Designing a minibinder for a DUF559 domain

The target is a DUF559 domain-containing protein from an unclassified Frigoribacterium.

Target sequence: MLRDRSRLGGCDRVMVTPSTAAAQSLLHPPGDLALSIAVVDSALRLRPEDRPRLTDVARLLRPGRARELLRLVDARAESGTESVVRVRLREAGVRADVQVWVSGRYRVDLLVDGWLVIECTSWEFHASPQQYADDRRRTVALTTAGYVVLEVTYRQVFEEWETVLAAVRHLLATARPRRMPR

Starting binder sequence: MIKEIYIESVFLVRFPNGKIYYFGVFRDENGKYHLSNPKELDVSEDDTYEEIYEKAYKKVEEYIEKNYL

Here is the predicted structure of the unmutated complex.
């Protein structure tokens, strides 16, 4: 993801810190803002000590927008997929929390409105019997605690986002539990 | 004139009652999106994730055929 000198080839290649490279991705947004934020989230997860430098670089490069852009960053996200879903939901007016734990044992991927869990499934990669059993135990724990669990695939997130957003809104409008989980 | 209905995606949802539900997102001939209401999916303990999604997809096809075609 982030470059170092050895990966660029050649003797006079410019070294850029992970935080600087991540902040610079915000300057050239021909791409998706959610992807840019996912890169920054990942860089800060790898090197949390870089946050002050990231802040300084962002203010220098985008002085009129730095505060707003830095509010979108959340280094607690454990994957780029989590960051993308979180940011795209936020752009659509839906706030999702990351790093939420149920029963002190299961970290949920994303939590919306305190009751709707969004989980990115891995079944597209031919789950083993052990992985399947583990996923079932997790799902039982979440539903027993009162959560509604929407399963999304990597393809749905990255190739069919509008349908994911529609599904989330549909459930928010129709499936709110009478009692909040926990 | 007969029109095609495009299934854009099928979703699985698990509710606190311990059951698996499905719904579809599909697009009519005018490009308007529709969502079916979540309905319980009949699954067995031996079903793989792929088999569960295939069942859900077929149920969404049946719903569309009955109500839109």
């Amino acid at each position: 993801m982030l470059r170092d000198r050895s990966r660029l080839g050649g003797c006079d290649r410019v070294m850029v810190t992970p935080s600087t490279a991540a902040a610079q991705s915000l300057l050239h947004p021909p791409g998706d803002l959610a992807l840019s934020i996912a890169v920054v989230d990942s860089a800060l997860r790898l090197r949390p000590e870089d946050r002050p430098r990231l802040t300084d670089v962002a203010r220098l490069l985008r002085p009129g927008r730095a505060r707003e852009l830095l509010r979108l960053v959340d280094a607690r996200a454990e994957s780029g997929t989590e960051s993308v879903v979180r940011v795209r939901l936020r752009e659509a007016g839906v706030r999702a929390d990351v790093q939420v734990w149920v029963s002190g044992r299961y970290r949920v991927d994303l939590l919306v409105d305190g009751w709707l869990v969004i989980e990115c499934t891995s079944w597209e990669f031919h789950a083993s019997p052990q992985q399947y059993a583990d996923d079932r135990r997790r799902t039982v724990a979440l539903t027993t605690a009162g959560y509604v669990v929407l399963e999304v695939t990597y393809r749905q997130v990255f190739e069919e986002w509008e349908t994911v957003l529609a599904a989330v809104r549909h459930l928010l409008a129709t499936a709110r539990p009478r009692r909040m989980p926990r | 004139m007969i029109k095609e209905i495009y299934i854009e995606s099928v979703f699985l949802v698990r509710f606190p009652n311990g059951k698996i539900y499905y719904f579809g997102v599909f697009r009519d001939e005018n490009g308007k999106y529709h969502l079916s209401n979540p309905k319980e999916l009949d699954v067995s303990e031996d079903d793989t994730y792929e088999e569960i999604y295939e069942k859900a997809y077929k149920k969404v096809e049946e719903y569309i055929e009955k109500n839109y075609l």

All structures and binding effects here are computed, and none has been tested by experiment.

What does V13L/F15V do to the starting binder, our first reference? On its first strand, Val13 touches target Leu171, and Phe15 lies against target Val148 and Ala175. Prediction: computed binding goes down sharply. No reliable complex emerges, so neither mutation can be singled out.

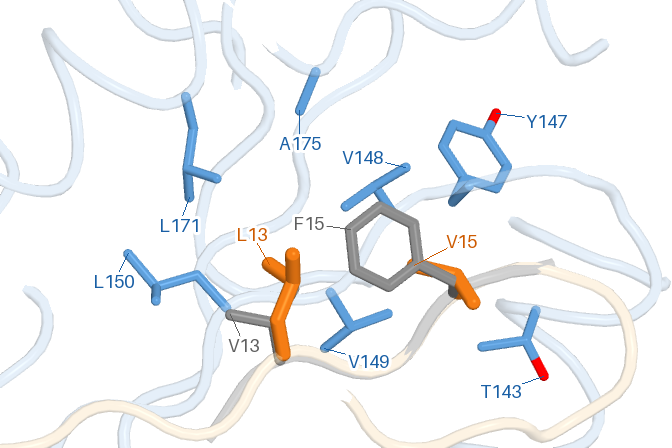
V13L/F15V near target Val148, Leu171 and Ala175, with old side chains gray, new ones orange and target residues blue. Each close-up shows one of several predicted models, with close polar atoms joined by dashes; the text counts only contacts that most of the models share.

How about L12R/P38G? Binder Leu12 pairs its backbone with target Glu151, while Pro38, in a loop, grazes target His170 and Leu171. Prediction: the mutant is far inferior by the score. Its placement is uncertain, though glycine might loosen a loop that proline held rigid.

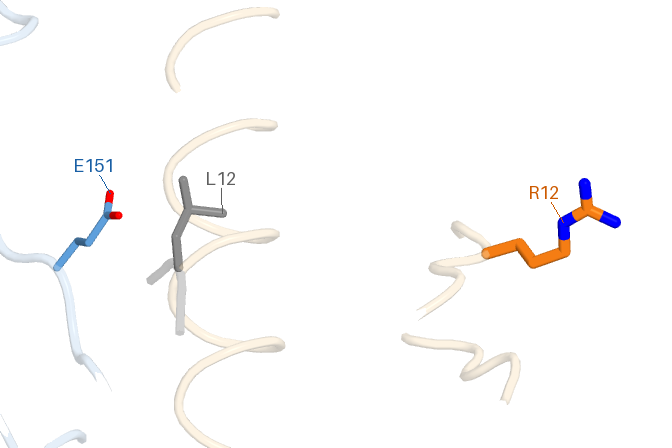
L12R beside target Glu151, with the mutant overlaid on the reference pose.

What follows from F15Y/P16V? Binder Phe15 contacts target Val148 and Ala175, and the adjoining loop residue Pro16 rests on target Gly146 and Tyr147. Prediction: the pair is expected to hurt badly. Tyr15 keeps only Val148, Val16 merely brushes target Thr143, and the binder's Gly18 backbone hydrogen-bonds to that threonine. The loop seems to shift off its seat.

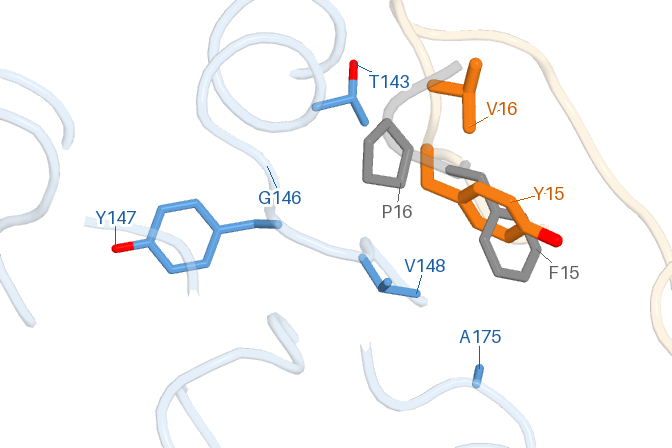
F15Y/P16V with target Thr143, Gly146, Tyr147, Val148 and Ala175.

And F15N/V25W? Binder Phe15 covers target Val148 and Ala175, and Val25, on the second strand, meets target Thr163. Prediction: a large drop in computed binding, with no dependable pose. Polar asparagine may suit that nonpolar patch poorly, or tryptophan may crowd the target helix.

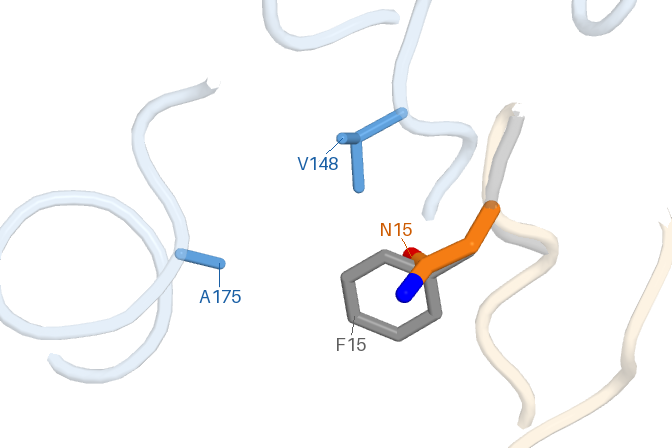
F15N beside target Val148 and Ala175.

Where does R14K/E50K lead? Binder Arg14 touches target Thr139, pairs backbones with Val149 and forms a salt bridge with Glu151. Glu50, on the binder's helix, touches target Trp123. Prediction: the mutant is inferior by the score. Both lysines retain these contacts, and Lys14 adds a hydrogen bond to Thr139, so the contacts leave the decline unexplained.

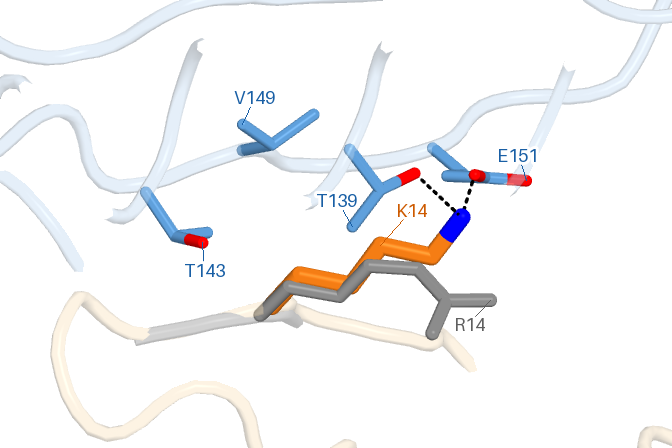
R14K with target Thr139, Val149 and Glu151.

What about R14G/Y49K? Binder Arg14 supplies the salt bridge to target Glu151, while Tyr49, on the helix, lies against target Trp123, Tyr132 and Asp135, hydrogen-bonding to the last. Prediction: the pair is expected to help, and this mutant becomes the reference. Gly14 keeps the backbone pairing with target Val149. Lys49 still touches Trp123 and takes over the salt bridge, and binder Tyr53 gains a hydrogen bond to Glu151. Removing arginine may let the helix reach this acid, although neither mutation is tried alone.

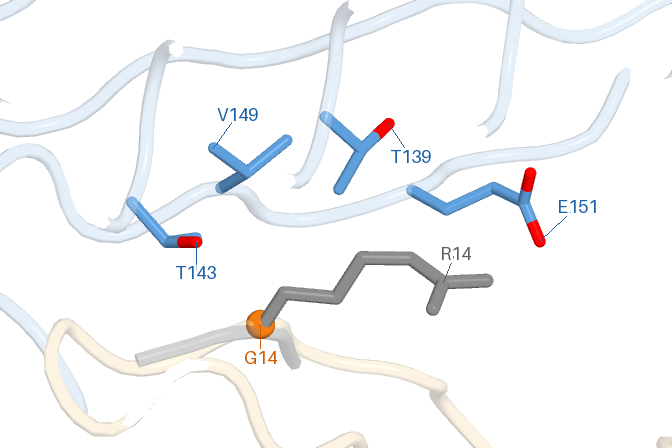
R14G with target Thr139, Val149 and Glu151.

How does V13F/K49V compare? Binder Val13 touches target Leu171, and Lys49 contacts target Trp123 and pairs with Glu151. Prediction: computed binding falls steeply, and the model cannot place the binder with confidence. Valine cannot form the salt bridge, and phenylalanine may be too bulky at 13.

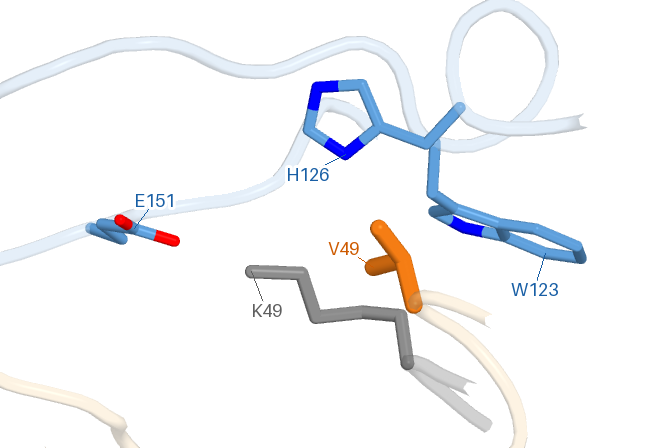
K49V near target Trp123, His126 and Glu151.

What would F11M/F15Y do? Binder Phe11 nestles among target Leu150, Gln156, Thr163, Val164 and Ala167, while Phe15 spans Val148 and Ala175. Prediction: this is expected to hurt greatly. Met11 loses Thr163 and Val164, and Tyr15 keeps only Ala175. A flexible methionine probably fills the hollow less well than a ring, and the tyrosine hydroxyl may be unwelcome on a nonpolar patch.

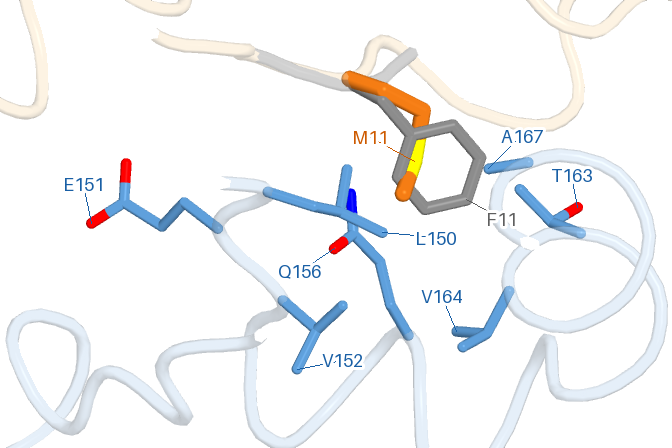
F11M with target Leu150, Gln156, Thr163, Val164 and Ala167.

And S9A/E45Y? Binder Ser9 hydrogen-bonds to target Gln156 and Glu160 and touches Thr163, whereas Glu45, in a loop, only skims target Arg136. Prediction: the mutant is much inferior by the score, with no trustworthy pose. Losing the serine hydroxyl is a plausible cause, but the new tyrosine could contribute.

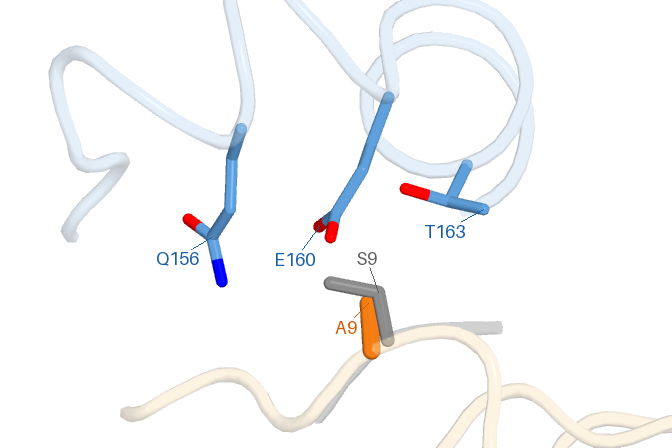
S9A near target Gln156, Glu160 and Thr163.

What happens with F15I/Y53T? Binder Phe15 sits on target Val148 and Ala175. Tyr53 leans on target Trp123, Thr153 and Glu151, hydrogen-bonding to the glutamate. Prediction: the pair is predicted to impair binding severely. The complex is too uncertain to read, but these shorter, branched side chains may lack the reach of the rings.

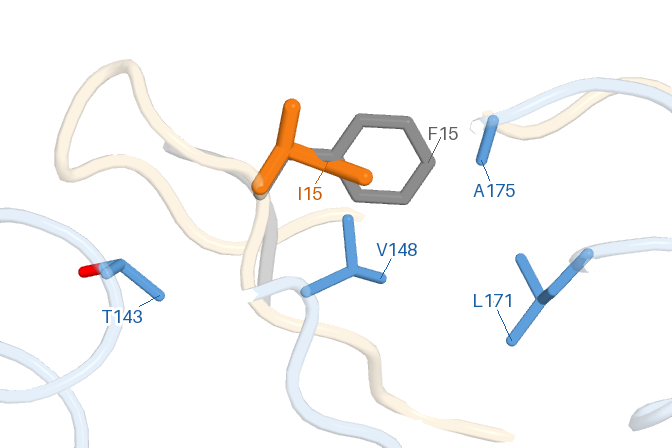
F15I near target Val148, Leu171 and Ala175.

How does Y33R/L35S fare? On the binder's third strand, Tyr33 has only glancing contact with target Glu162, and Leu35 rests on target His170. Prediction: computed binding goes up, making this the new reference. Arg33 lies against Glu162, and Ser35 still touches His170. Binder Phe23 gains contact with target Leu150 and His170, and Glu8 hydrogen-bonds to target Thr163. Opposite charges may favor Arg33, though no salt bridge appears, and the smaller serine may let the sheet settle closer.

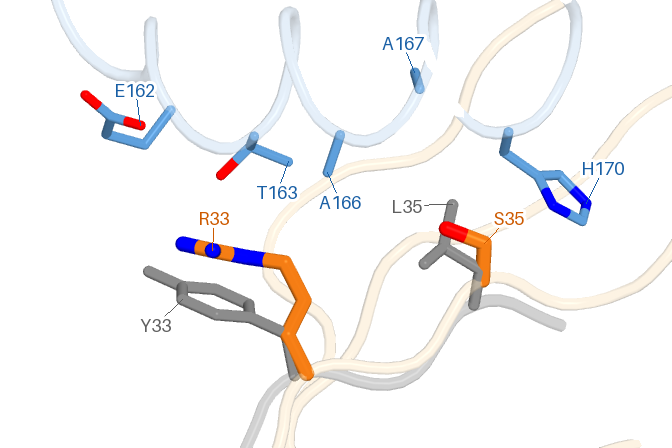
Y33R/L35S with target Glu162, Ala166 and His170.

What comes of E8L/P16I? Binder Glu8 touches and hydrogen-bonds to target Thr163, and Pro16 sits on target Gly146. Prediction: the mutant is far inferior by the score. Leu8 loses the hydrogen bond and makes little contact. Ile16 grazes target Thr143, which now bonds to the backbone of binder Phe15 and Gly18. This echoes P16V, suggesting that proline sets the loop's shape.

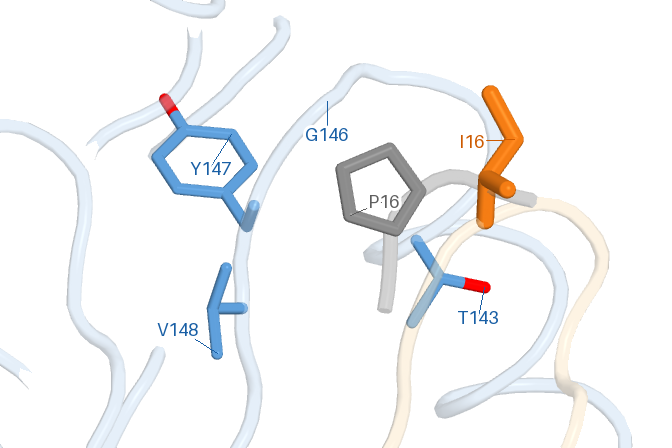
P16I with target Thr143, Gly146 and Tyr147.

What about E8N/S9R? Binder Glu8 hydrogen-bonds to target Thr163, and Ser9 to target Gln156 and Glu160. Prediction: the pair is expected to hurt. Asn8 turns to target Arg155 and makes a backbone hydrogen bond with Gln156, while Arg9 forms a salt bridge with Glu160. These apparently do not make up for the original hydrogen bonds and the lost contact between binder Arg33 and target Glu162.

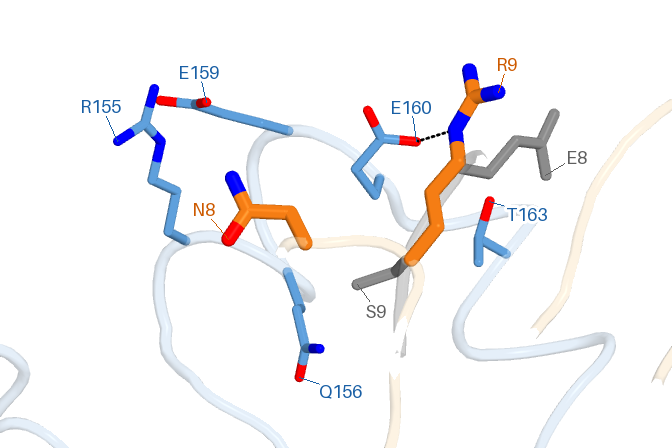
E8N/S9R near target Arg155, Gln156, Glu160 and Thr163, with the reference binder overlaid on the new pose.

Where does G14Y/R33Y take us? Binder Gly14 offers only its backbone to target Val149, and Arg33 lies against target Glu162. Prediction: computed binding goes down. Tyr14 keeps the pairing and adds packing on target Thr139 and Val149, but Tyr33 scarcely reaches Glu162, and binder Glu8 loses its hydrogen bond to target Thr163. Undoing Y33R may be the cost, or bulk at 14 may be.

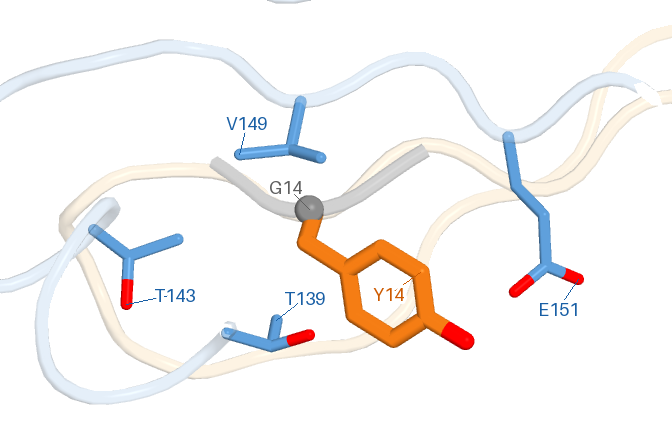
G14Y with target Thr139, Val149 and Glu151.

And L12H/E50N? Binder Leu12 pairs backbones with target Glu151, and Glu50 now has no lasting target contact. Prediction: the mutations are predicted to impair binding. Asn50 reaches target Trp123, but His12 loses the backbone pairing, and binder Tyr53 loses its hydrogen bond to Glu151. The strand probably sits less snugly against the target's.

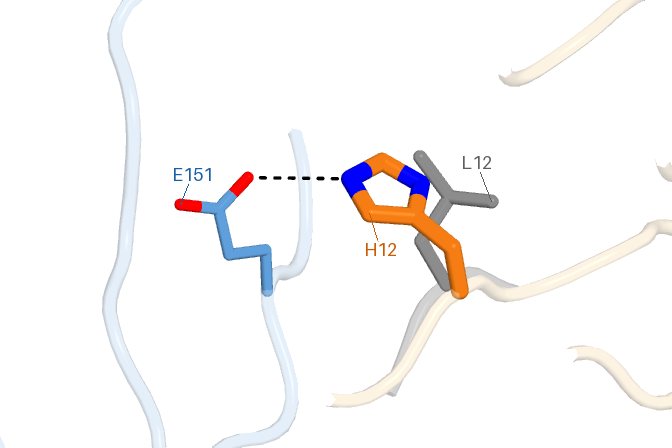
L12H beside target Glu151.

The best design overall carries R14G/Y33R/L35S/Y49K. It is far superior to the start by the score, and its interface is modeled with confidence.

Final binder sequence: MIKEIYIESVFLVGFPNGKIYYFGVFRDENGKRHSSNPKELDVSEDDTKEEIYEKAYKKVEEYIEKNYL

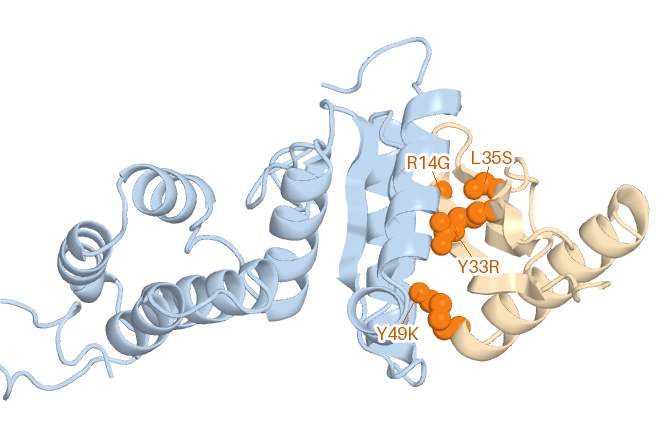
The final complex, with the target pale blue, the binder pale orange and side chains that differ from the start as orange spheres.

So what does this target want? Since every mutant combines mutations, preferences at single positions are inferences. The predictions favor a binder strand whose backbone at 12 and 14 pairs with target Glu151 and Val149, with glycine sufficient at 14. Nonpolar side chains carry the core: binder Phe11 and Phe23 against target Leu150 and Ala167, a modest valine at 13 and 25, and Phe15 on target Val148 and Ala175, followed by a rigid Pro16.

Around that core, the predictions favor polar partners: binder Glu8 for target Thr163, Ser9 for Gln156 and Glu160, Arg33 for Glu162, a small Ser35 beside His170, and Lys49 with Tyr53 for Glu151. They argue against replacing Phe11, Phe15 or Pro16, enlarging the valines, disturbing the strand pairing or stripping Glu151 of its partners. An added salt bridge or extra packing does not by itself ensure better predicted binding.